The target is a transglycosylase SLT domain-containing protein from Acidithiobacillus.

Target sequence: MITSTANSIDGGYVPPLFVAAEMYNESRGNANAIGNPVPNRALGLMQTLPPAEEQDAQTFGDVRGNNGPTPTAWPRIFKGRTTVPTAQESLTMGVQYQNYCARYAINALDPAALAACYNEGPAAGQAVAAAHNNYQTVLAAHPNAINYVSGFLAYAHCTPVSPTASSNYRKYP

Starting minibinder sequence: MIDIENMDAKEVVKTLREELKKLKDPSKKKIFKIAIDGYAKRYETASEEERKEILFRLKALLKILLETLEKQKEAAKQ

In silico complex, binder last:
């Protein structure tokens, strides 16, 4: 499911390893994960929130089988947020947001910037990228974001993929 | 309507800095400023190829800032 979802979105720009690392960082692989209310709960494998889901719909179209023509359909579907998305829906929304971050917000496959974008939004991802991925300095006012990025980097580096391959992937098609 | 696609780096950075003054959230404002200043500094010493990449990122950042400001404006109406 992870590999097929990763490869089906935007030509597989975000590799399955980074999808798996993000999923583990967010839910530990728990398809029924439910986040704390602030004010909306993050739901499912990839722990998406309405702003990320809305951005996905704007960038890639509605992916939950709701073929509505407008991005605002996402907030209405999730209003009240009593229904956990399926594993496939959650993976699709999360991979789409990772692709939004890496390709359209940042235009680089930098794992620290990607994780910052996923957790704190595209401006944070851009700030980390602009600082040569020095996320600890950039996010000093956001210690939870520092921990999030560190966790993602750890999970992305626990596989046999080289750590140096995680920087500037755009140059190594 | 701002024609982002045809702007050069000097125009994008100037516009980013002007528009950033409208952002009320101090935490978001600080993050945008770090990104803008970081890219502007790197642009000064970058190769021609790296400058094209930075310009793309600056244009994307401007689009993100304008969307953020639109959401701020909508929230103020509630």
């Amino acid at each position: 499911m992870i590999t097929s979802t990763a490869n089906s979105i935007d030509g597989g720009y975000v590799p399955p390893l980074f999808v798996a690392a993000e999923m583990y960082n967010e839910s530990r692989g728990n398809a029924n994960a439910i986040g704390n209310p602030v004010p909306n709960r993050a739901l499912g494998l990839m722990q998406t929130l309405p702003p990320a889901e809305e951005q996905d719909a704007q960038t890639f179209g509605d992916v939950r089988g709701n073929n509505g023509p407008t991005p605002t359909a996402w907030p209405r579907i999730f209003k009240g947020r009593t229904t956990v998305p399926t594993a496939q829906e959650s993976l699709t929304m999360g991979v789409q947001y990772q692709n939004y971050c890496a390709r359209y917000a940042i235009n680089a496959l930098d794992p620290a910037a990607l994780a910052a974008c996923y957790n704190e939004g595209p401006a944070a991802g851009q700030a980390v990228a602009a600082a040569h991925n020095n996320y600890q300095t950039v996010l000093a006012a956001h210690p939870n974001a520092i921990n999030y990025v560190s966790g993602f980097l750890a999970y992305a580096h626990c596989t046999p993929v080289s750590p140096t391959a995680s920087s500037n992937y755009r140059k190594y098609p | 309507m701002i024609d982002i696609e045809n702007m050069d780096a000097k125009e994008v950075v100037k516009t980013l800095r002007e528009e950033l003054k409208k952002l009320k959230d101090p935490s978001k404002k600080k993050i945008f400023k770090i990104a803008i200043d970081g890219y502007a500094k790197r642009y000064e010493t970058a190769s021609e190829e790296e400058r094209k990449e930075i310009l793309f990122r600056l244009k994307a950042l401007l689009k993100i800032l304008l969307e953020t400001l639109e959401k701020q404006k909508e929230a103020a109406k509630q």

Every structure and every effect on binding described here is predicted by computation, not measured.

## Mutant 1: positions 61 and 67

Two changes in the binder's third helix, L to S at position 61 and E to S at position 67, are predicted to diminish binding sharply. In the parent sequence, L61 rests against target Q126, while E67 only grazes target Q55. The mutant cannot be placed reliably on the target. Losing the leucine's nonpolar bulk is the likelier cause, though the two changes are not separated. The starting design remains the parent sequence.

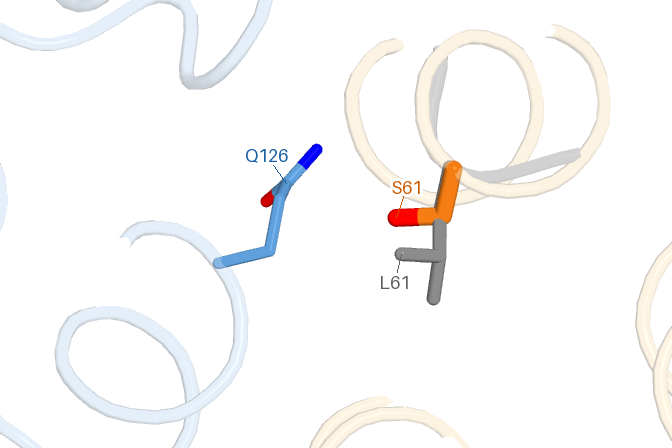
L to S at position 61 near target Q126, overlaid on the parent's pose, with the old side chain gray, the new one orange and target residues blue. These views use one predicted model apiece and draw its polar contacts as dashes; the text counts only contacts that most of the models share.

## Mutant 2: positions 57 and 64

With R to E at position 57 and I to L at position 64, predicted affinity is far lower. Binder R57 hydrogen bonds to the backbone of target I106 and, through its own backbone, to target Q126. Binder I64 lies against target A105 and P122. No dependable binding arrangement emerges for the mutant. Glutamate cannot donate a hydrogen bond to a backbone carbonyl as arginine can, which may explain the loss, but the reshaped side chain at 64 could contribute.

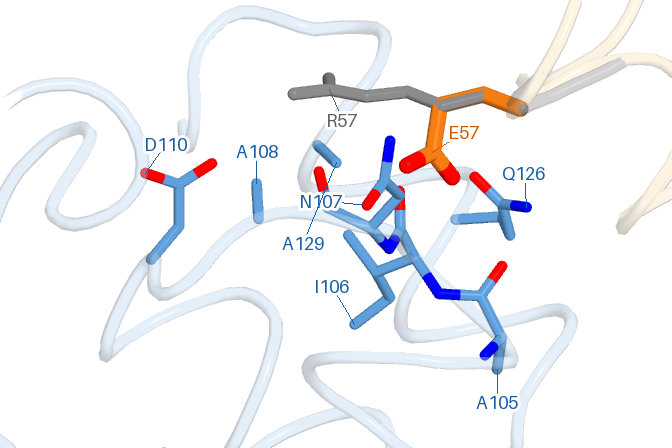
R to E at position 57, overlaid on the parent's pose, near target I106, N107 and Q126.

## Mutant 3: position 60

Changing A to I at position 60 gives what is expected to be a weaker binder. The alanine, in the third helix, lightly brushes target Y104, A105 and Q126, and the isoleucine makes fuller contact with A105. More contact need not help: a bulky, branched side chain may crowd a spot where the helix runs close to the target.

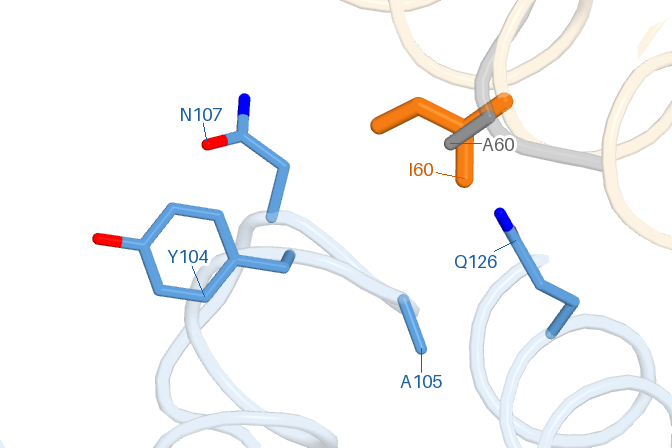
A to I at position 60, with target Y104, A105 and Q126.

## Mutant 4: positions 53 and 60

Predicted affinity decreases steeply after E to I at position 53 and A to Y at position 60. The parent's E53 only skims target N107, and the mutant's position on the target is uncertain. Since isoleucine is already unfavorable at 60, the larger tyrosine plausibly crowds the area around target A105. The isoleucine at 53 cannot be judged separately.

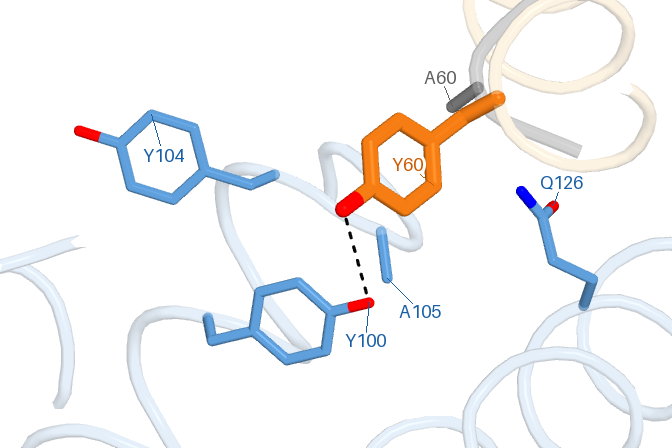
A to Y at position 60, with target Y100, Y104, A105 and Q126.

## Mutant 5: position 53

The change of E to L at position 53 is predicted to boost binding. Where glutamate hardly reaches the target's loop residue N107, leucine settles against it. Elsewhere, binder Y39 gains a hydrogen bond to the backbone of target Q126, and binder F56 and A60 now lie against target Y104 and A105, respectively. Leucine is cheaper to strip of water than a charged side chain, which may let the helix seat more closely. This mutant becomes the parent sequence.

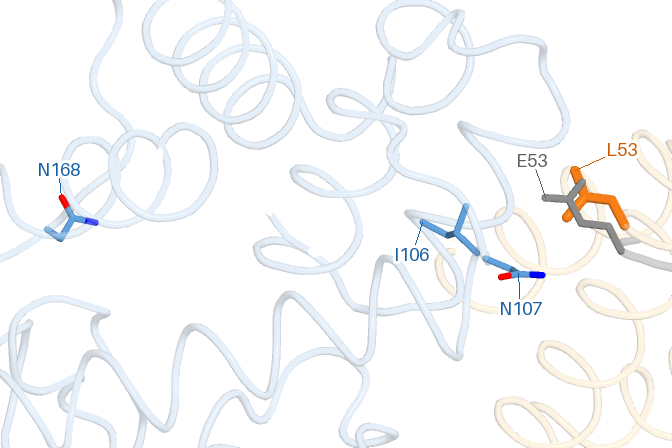
E to L at position 53, with target I106, N107 and N168.

## Mutant 6: position 57

Predicted binding is much weaker with R to A at position 57. The arginine both lies along target I106 and hydrogen bonds to its backbone, and without it the binder finds no well-defined placement. Alanine adds neither bulk nor opposite charge, so the result suggests that arginine's reach and hydrogen bonding are themselves valuable. That also fits mutant 2.

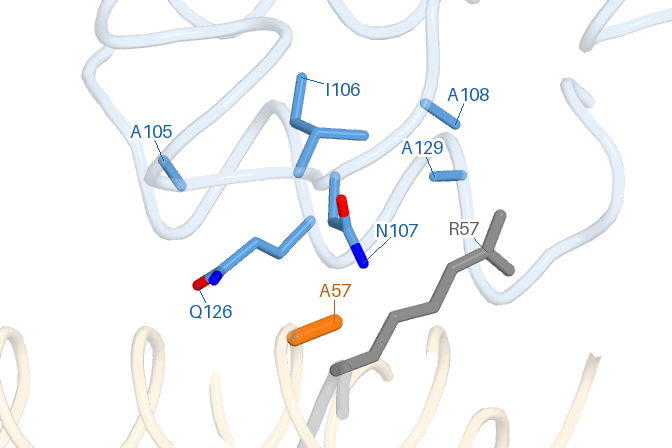
R to A at position 57, with target I106, N107 and Q126.

## Mutant 7: position 60

With A to D at position 60, the design is expected to be a far weaker binder. The parent's methyl group sits against target A105, whereas the mutant has no trustworthy bound structure. Aspartate probably brings a charge into a snug, poorly hydrated spot. Together with the isoleucine and tyrosine results, this points to a need for something small and uncharged.

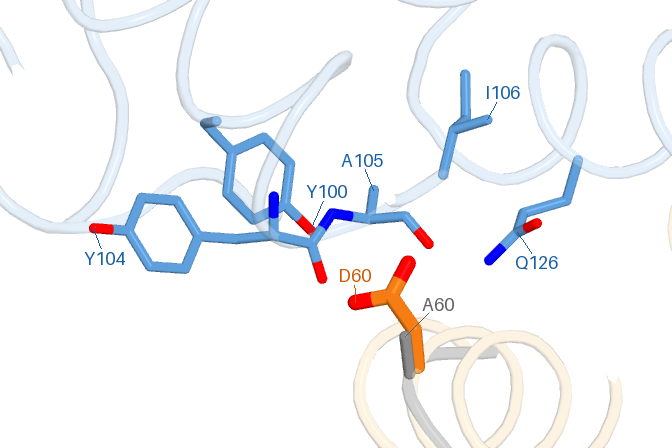
A to D at position 60, overlaid on the parent's pose, near target Y104, A105 and Q126.

## Mutant 8: position 32

In the second helix, F to V at position 32 is predicted to diminish binding greatly. The phenylalanine ring covers target A123, which the shorter valine scarcely reaches. Both residues are hydrophobic, so reach and shape seem to matter more than hydrophobicity alone. Valine's lower preference for helices may add to the cost.

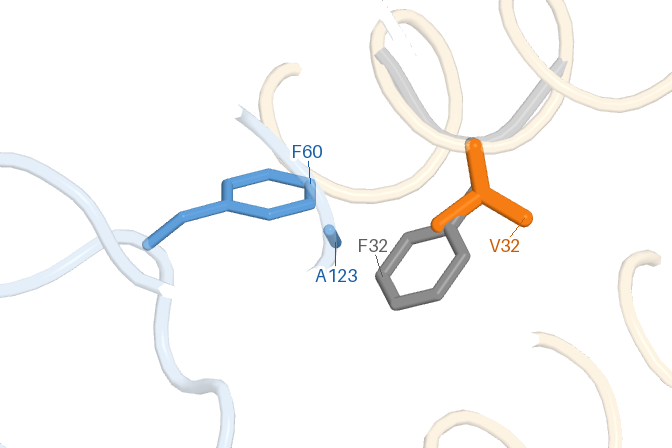
F to V at position 32, with target F60 and A123.

## Mutant 9: position 39

Predicted affinity is much lower for Y to S at position 39. This second-helix tyrosine hydrogen bonds to both the side chain and the backbone of target Q126, and leans against Q126 and A130. With serine, the complex cannot be modelled with confidence. Serine keeps a hydroxyl, but presumably holds it too far from the target and offers no ring to cover the surface.

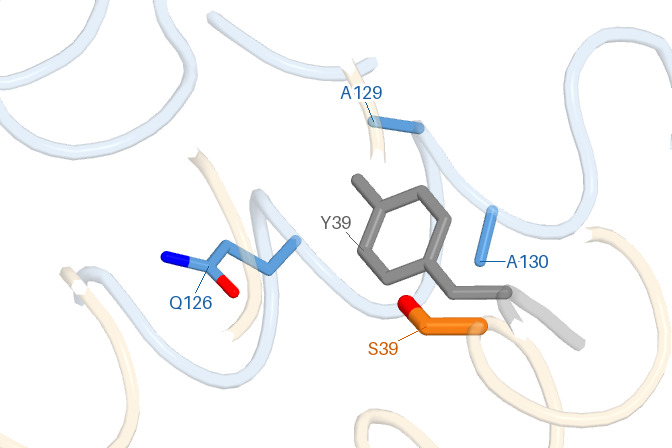
Y to S at position 39, with target Q126, A129 and A130.

## Mutant 10: position 27

Changing S to Q at position 27 leaves predicted affinity about the same. The serine, in the second helix, hydrogen bonds to H142 in a target loop, while glutamine makes only glancing contact there. That bond apparently contributes little, perhaps because water can satisfy the same groups. The parent sequence keeps its serine.

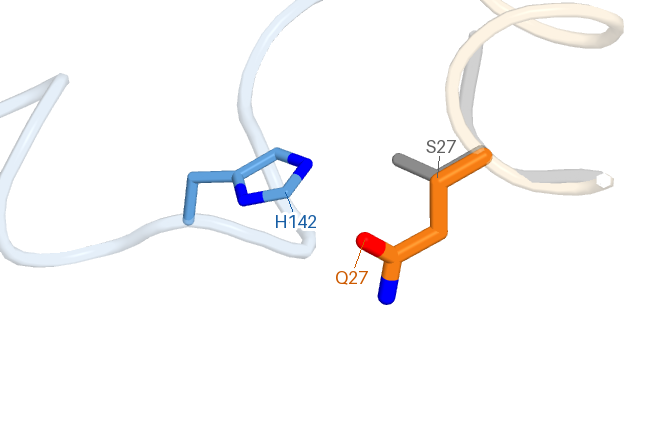
S to Q at position 27, with target H142.

## Mutant 11: positions 39 and 64

Combining Y to S at position 39 with I to E at position 64 makes predicted binding far weaker. The changes remove the tyrosine that bonds to target Q126 and the isoleucine that rests on target P122, and no convincing complex results. A charge beside a nonpolar proline ring looks unfavorable, but serine at 39 is enough to cause such a loss, so this says little about position 64.

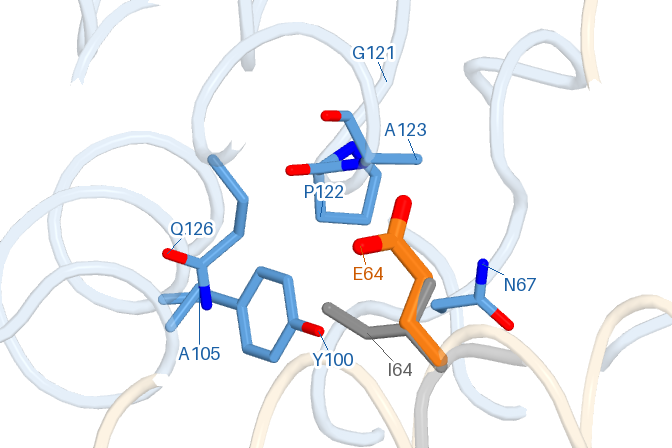
I to E at position 64, overlaid on the parent's pose, near target A105, P122 and A123.

## Mutant 12: positions 32 and 67

Predicted affinity increases with F to H at position 32 and E to F at position 67. Histidine keeps a flat ring against target A123, offering reach that valine lacks. The glutamate at 67 has no consistent partner, and phenylalanine just brushes target D62. Binder L61 gains contact with target A123, while binder R57 loses its backbone hydrogen bond to target Q126. These small shifts do not clearly explain the gain or assign it to either change. Both are carried into the new parent sequence.

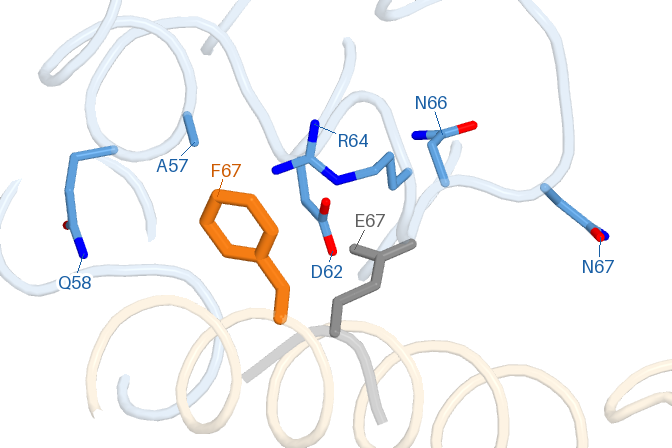
E to F at position 67, with target Q58, D62 and R64.

## Mutant 13: position 39

The change of Y to F at position 39 is predicted to diminish binding severely. The parent's tyrosine lies across target Q126, A129 and A130 and hydrogen bonds to Q126. Phenylalanine lacks only the hydroxyl, yet the binder no longer has a reliable placement. Read alongside serine, this suggests the site needs a hydroxyl held at the far end of a ring.

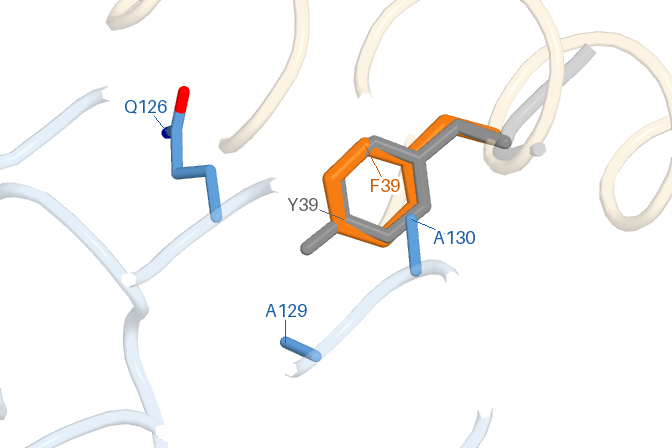
Y to F at position 39, with target Q126, A129 and A130.

## Mutant 14: positions 32 and 63

A much weaker binder is expected from H to R at position 32 together with K to E at position 63. Binder H32 sits against target A123, while K63, in the third helix, makes no lasting target contact. How the mutant would dock is unresolved. A flexible, charged arginine may be a poor cover for alanine, though the charge reversal at 63 could also matter.

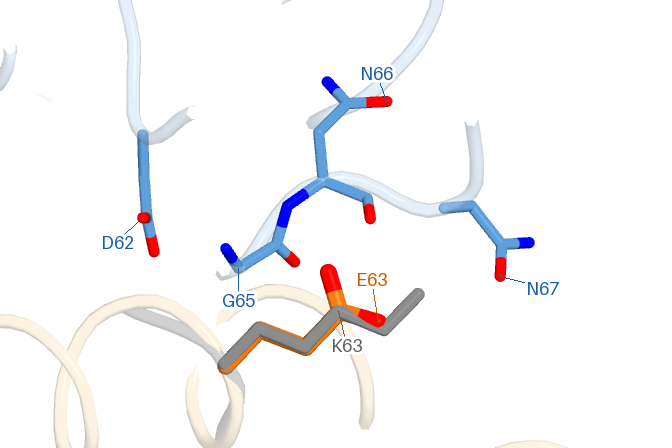
K to E at position 63, overlaid on the parent's pose, near target D62, N66 and N67.

## Mutant 15: position 56

With F to E at position 56, predicted affinity decreases substantially. The third-helix phenylalanine nestles against target Y104 and N107, but glutamate keeps no stable contact and the binder shifts. Binder Y39 and R42 lose hydrogen bonds to the backbone of target Q126 and A130, respectively. Binder I34 gains contact with target V138 and binder R57 recovers its bond to Q126, evidently without compensating. The ring seems to help position both helices.

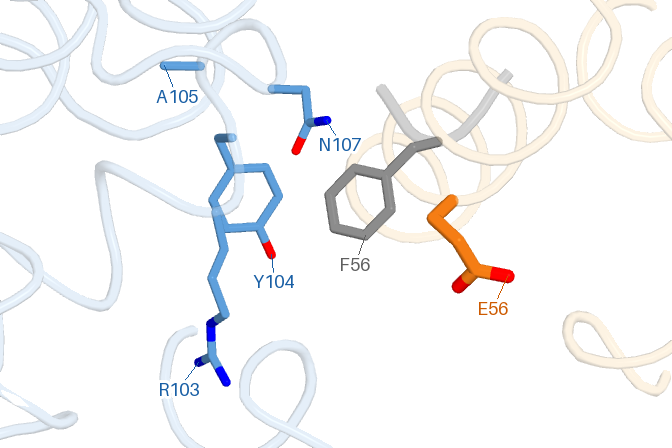
F to E at position 56, with target R103, Y104 and N107.

## Mutant 16: position 67

Predicted binding is essentially unchanged by F to E at position 67, which restores the starting residue. A faint contact with target D62 gives way to faint ones with target Q55 and Q58. Binder I34 meets target V138, and binder R57 trades nonpolar contact with target Q126 for a backbone hydrogen bond. Since the phenylalanine seems dispensable, histidine at 32 probably accounts for most of the gain in mutant 12. The parent sequence retains F67.

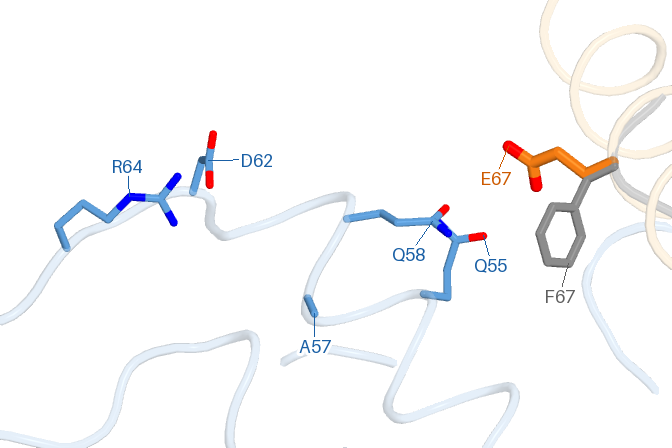
F to E at position 67, with target Q55, Q58 and D62.

## Mutant 17: positions 42 and 60

Pairing R to H at position 42 with A to D at position 60 leaves predicted affinity far lower. From the second helix, R42 hydrogen bonds to the backbone of target A129 and A130 and lies against target H132, while A60 meets target A105. The mutant yields no dependable complex. Histidine may be too short to make arginine's bonds, but aspartate at 60 is so damaging alone that the cost at 42 remains unknown.

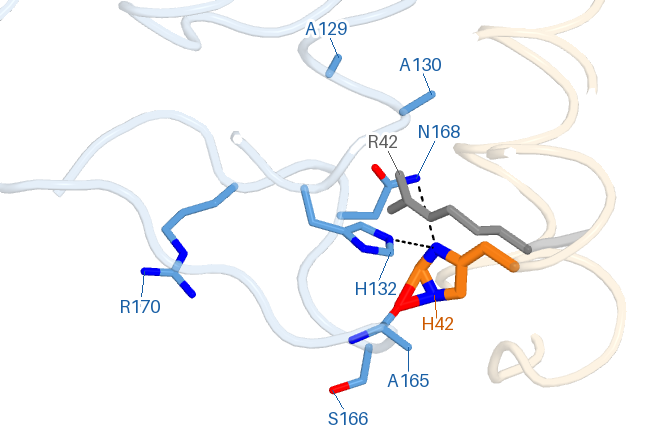
R to H at position 42, with target A129, A130 and H132.

## Mutant 18: positions 61 and 71

Predicted binding is much weaker with L to F at position 61 and K to W at position 71. Binder L61 fits against target A123 and Q126, whereas K71, farther along the third helix, has no regular partner. The mutant's placement is uncertain. With mutant 1, this hints that serine is too small at 61 and phenylalanine too bulky, although each comes with a second change.

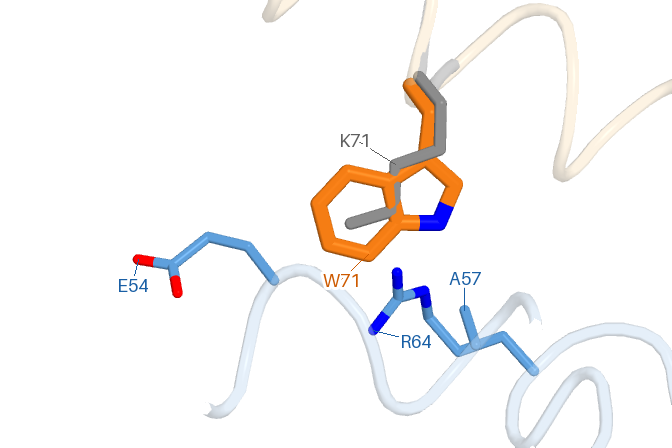
K to W at position 71, overlaid on the parent's pose, near target E54, A57 and R64.

## What the predictions favor

The best design overall is mutant 12, which carries F to H at position 32, E to L at position 53 and E to F at position 67. Its interface is modelled with confidence, and its predicted affinity is far higher than that of the starting design.

Final sequence: MIDIENMDAKEVVKTLREELKKLKDPSKKKIHKIAIDGYAKRYETASEEERKLILFRLKALLKILLFTLEKQKEAAKQ

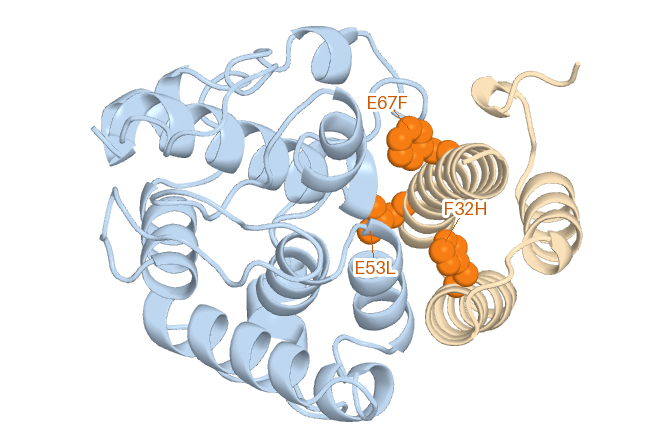
The final complex, with the target pale blue, the binder pale orange and side chains that differ from the start as orange spheres.

The predictions favor two binder helices lying across the target's P122 to A130 stretch and its Y104 to N107 segment. The key polar contacts come from binder Y39, whose hydroxyl reaches target Q126, and binder R57, which bonds to the backbone of target I106. Around them, the binder does best with a flat ring at 32, preferably histidine, over target A123, leucine at 53 against target N107, phenylalanine at 56 against target Y104 and N107, and a small alanine at 60 facing target A105.

Binder R42, L61 and I64 are sensible to keep, though none is changed alone, and I31, I34 and A35 supply untested nonpolar contacts. Positions 27 and 67 tolerate the single changes tried. The predictions argue against adding bulk or charge at 60, replacing the ring at 32 or 56 with a short or acidic side chain, losing the ring or hydroxyl at 39, and removing the arginine at 57.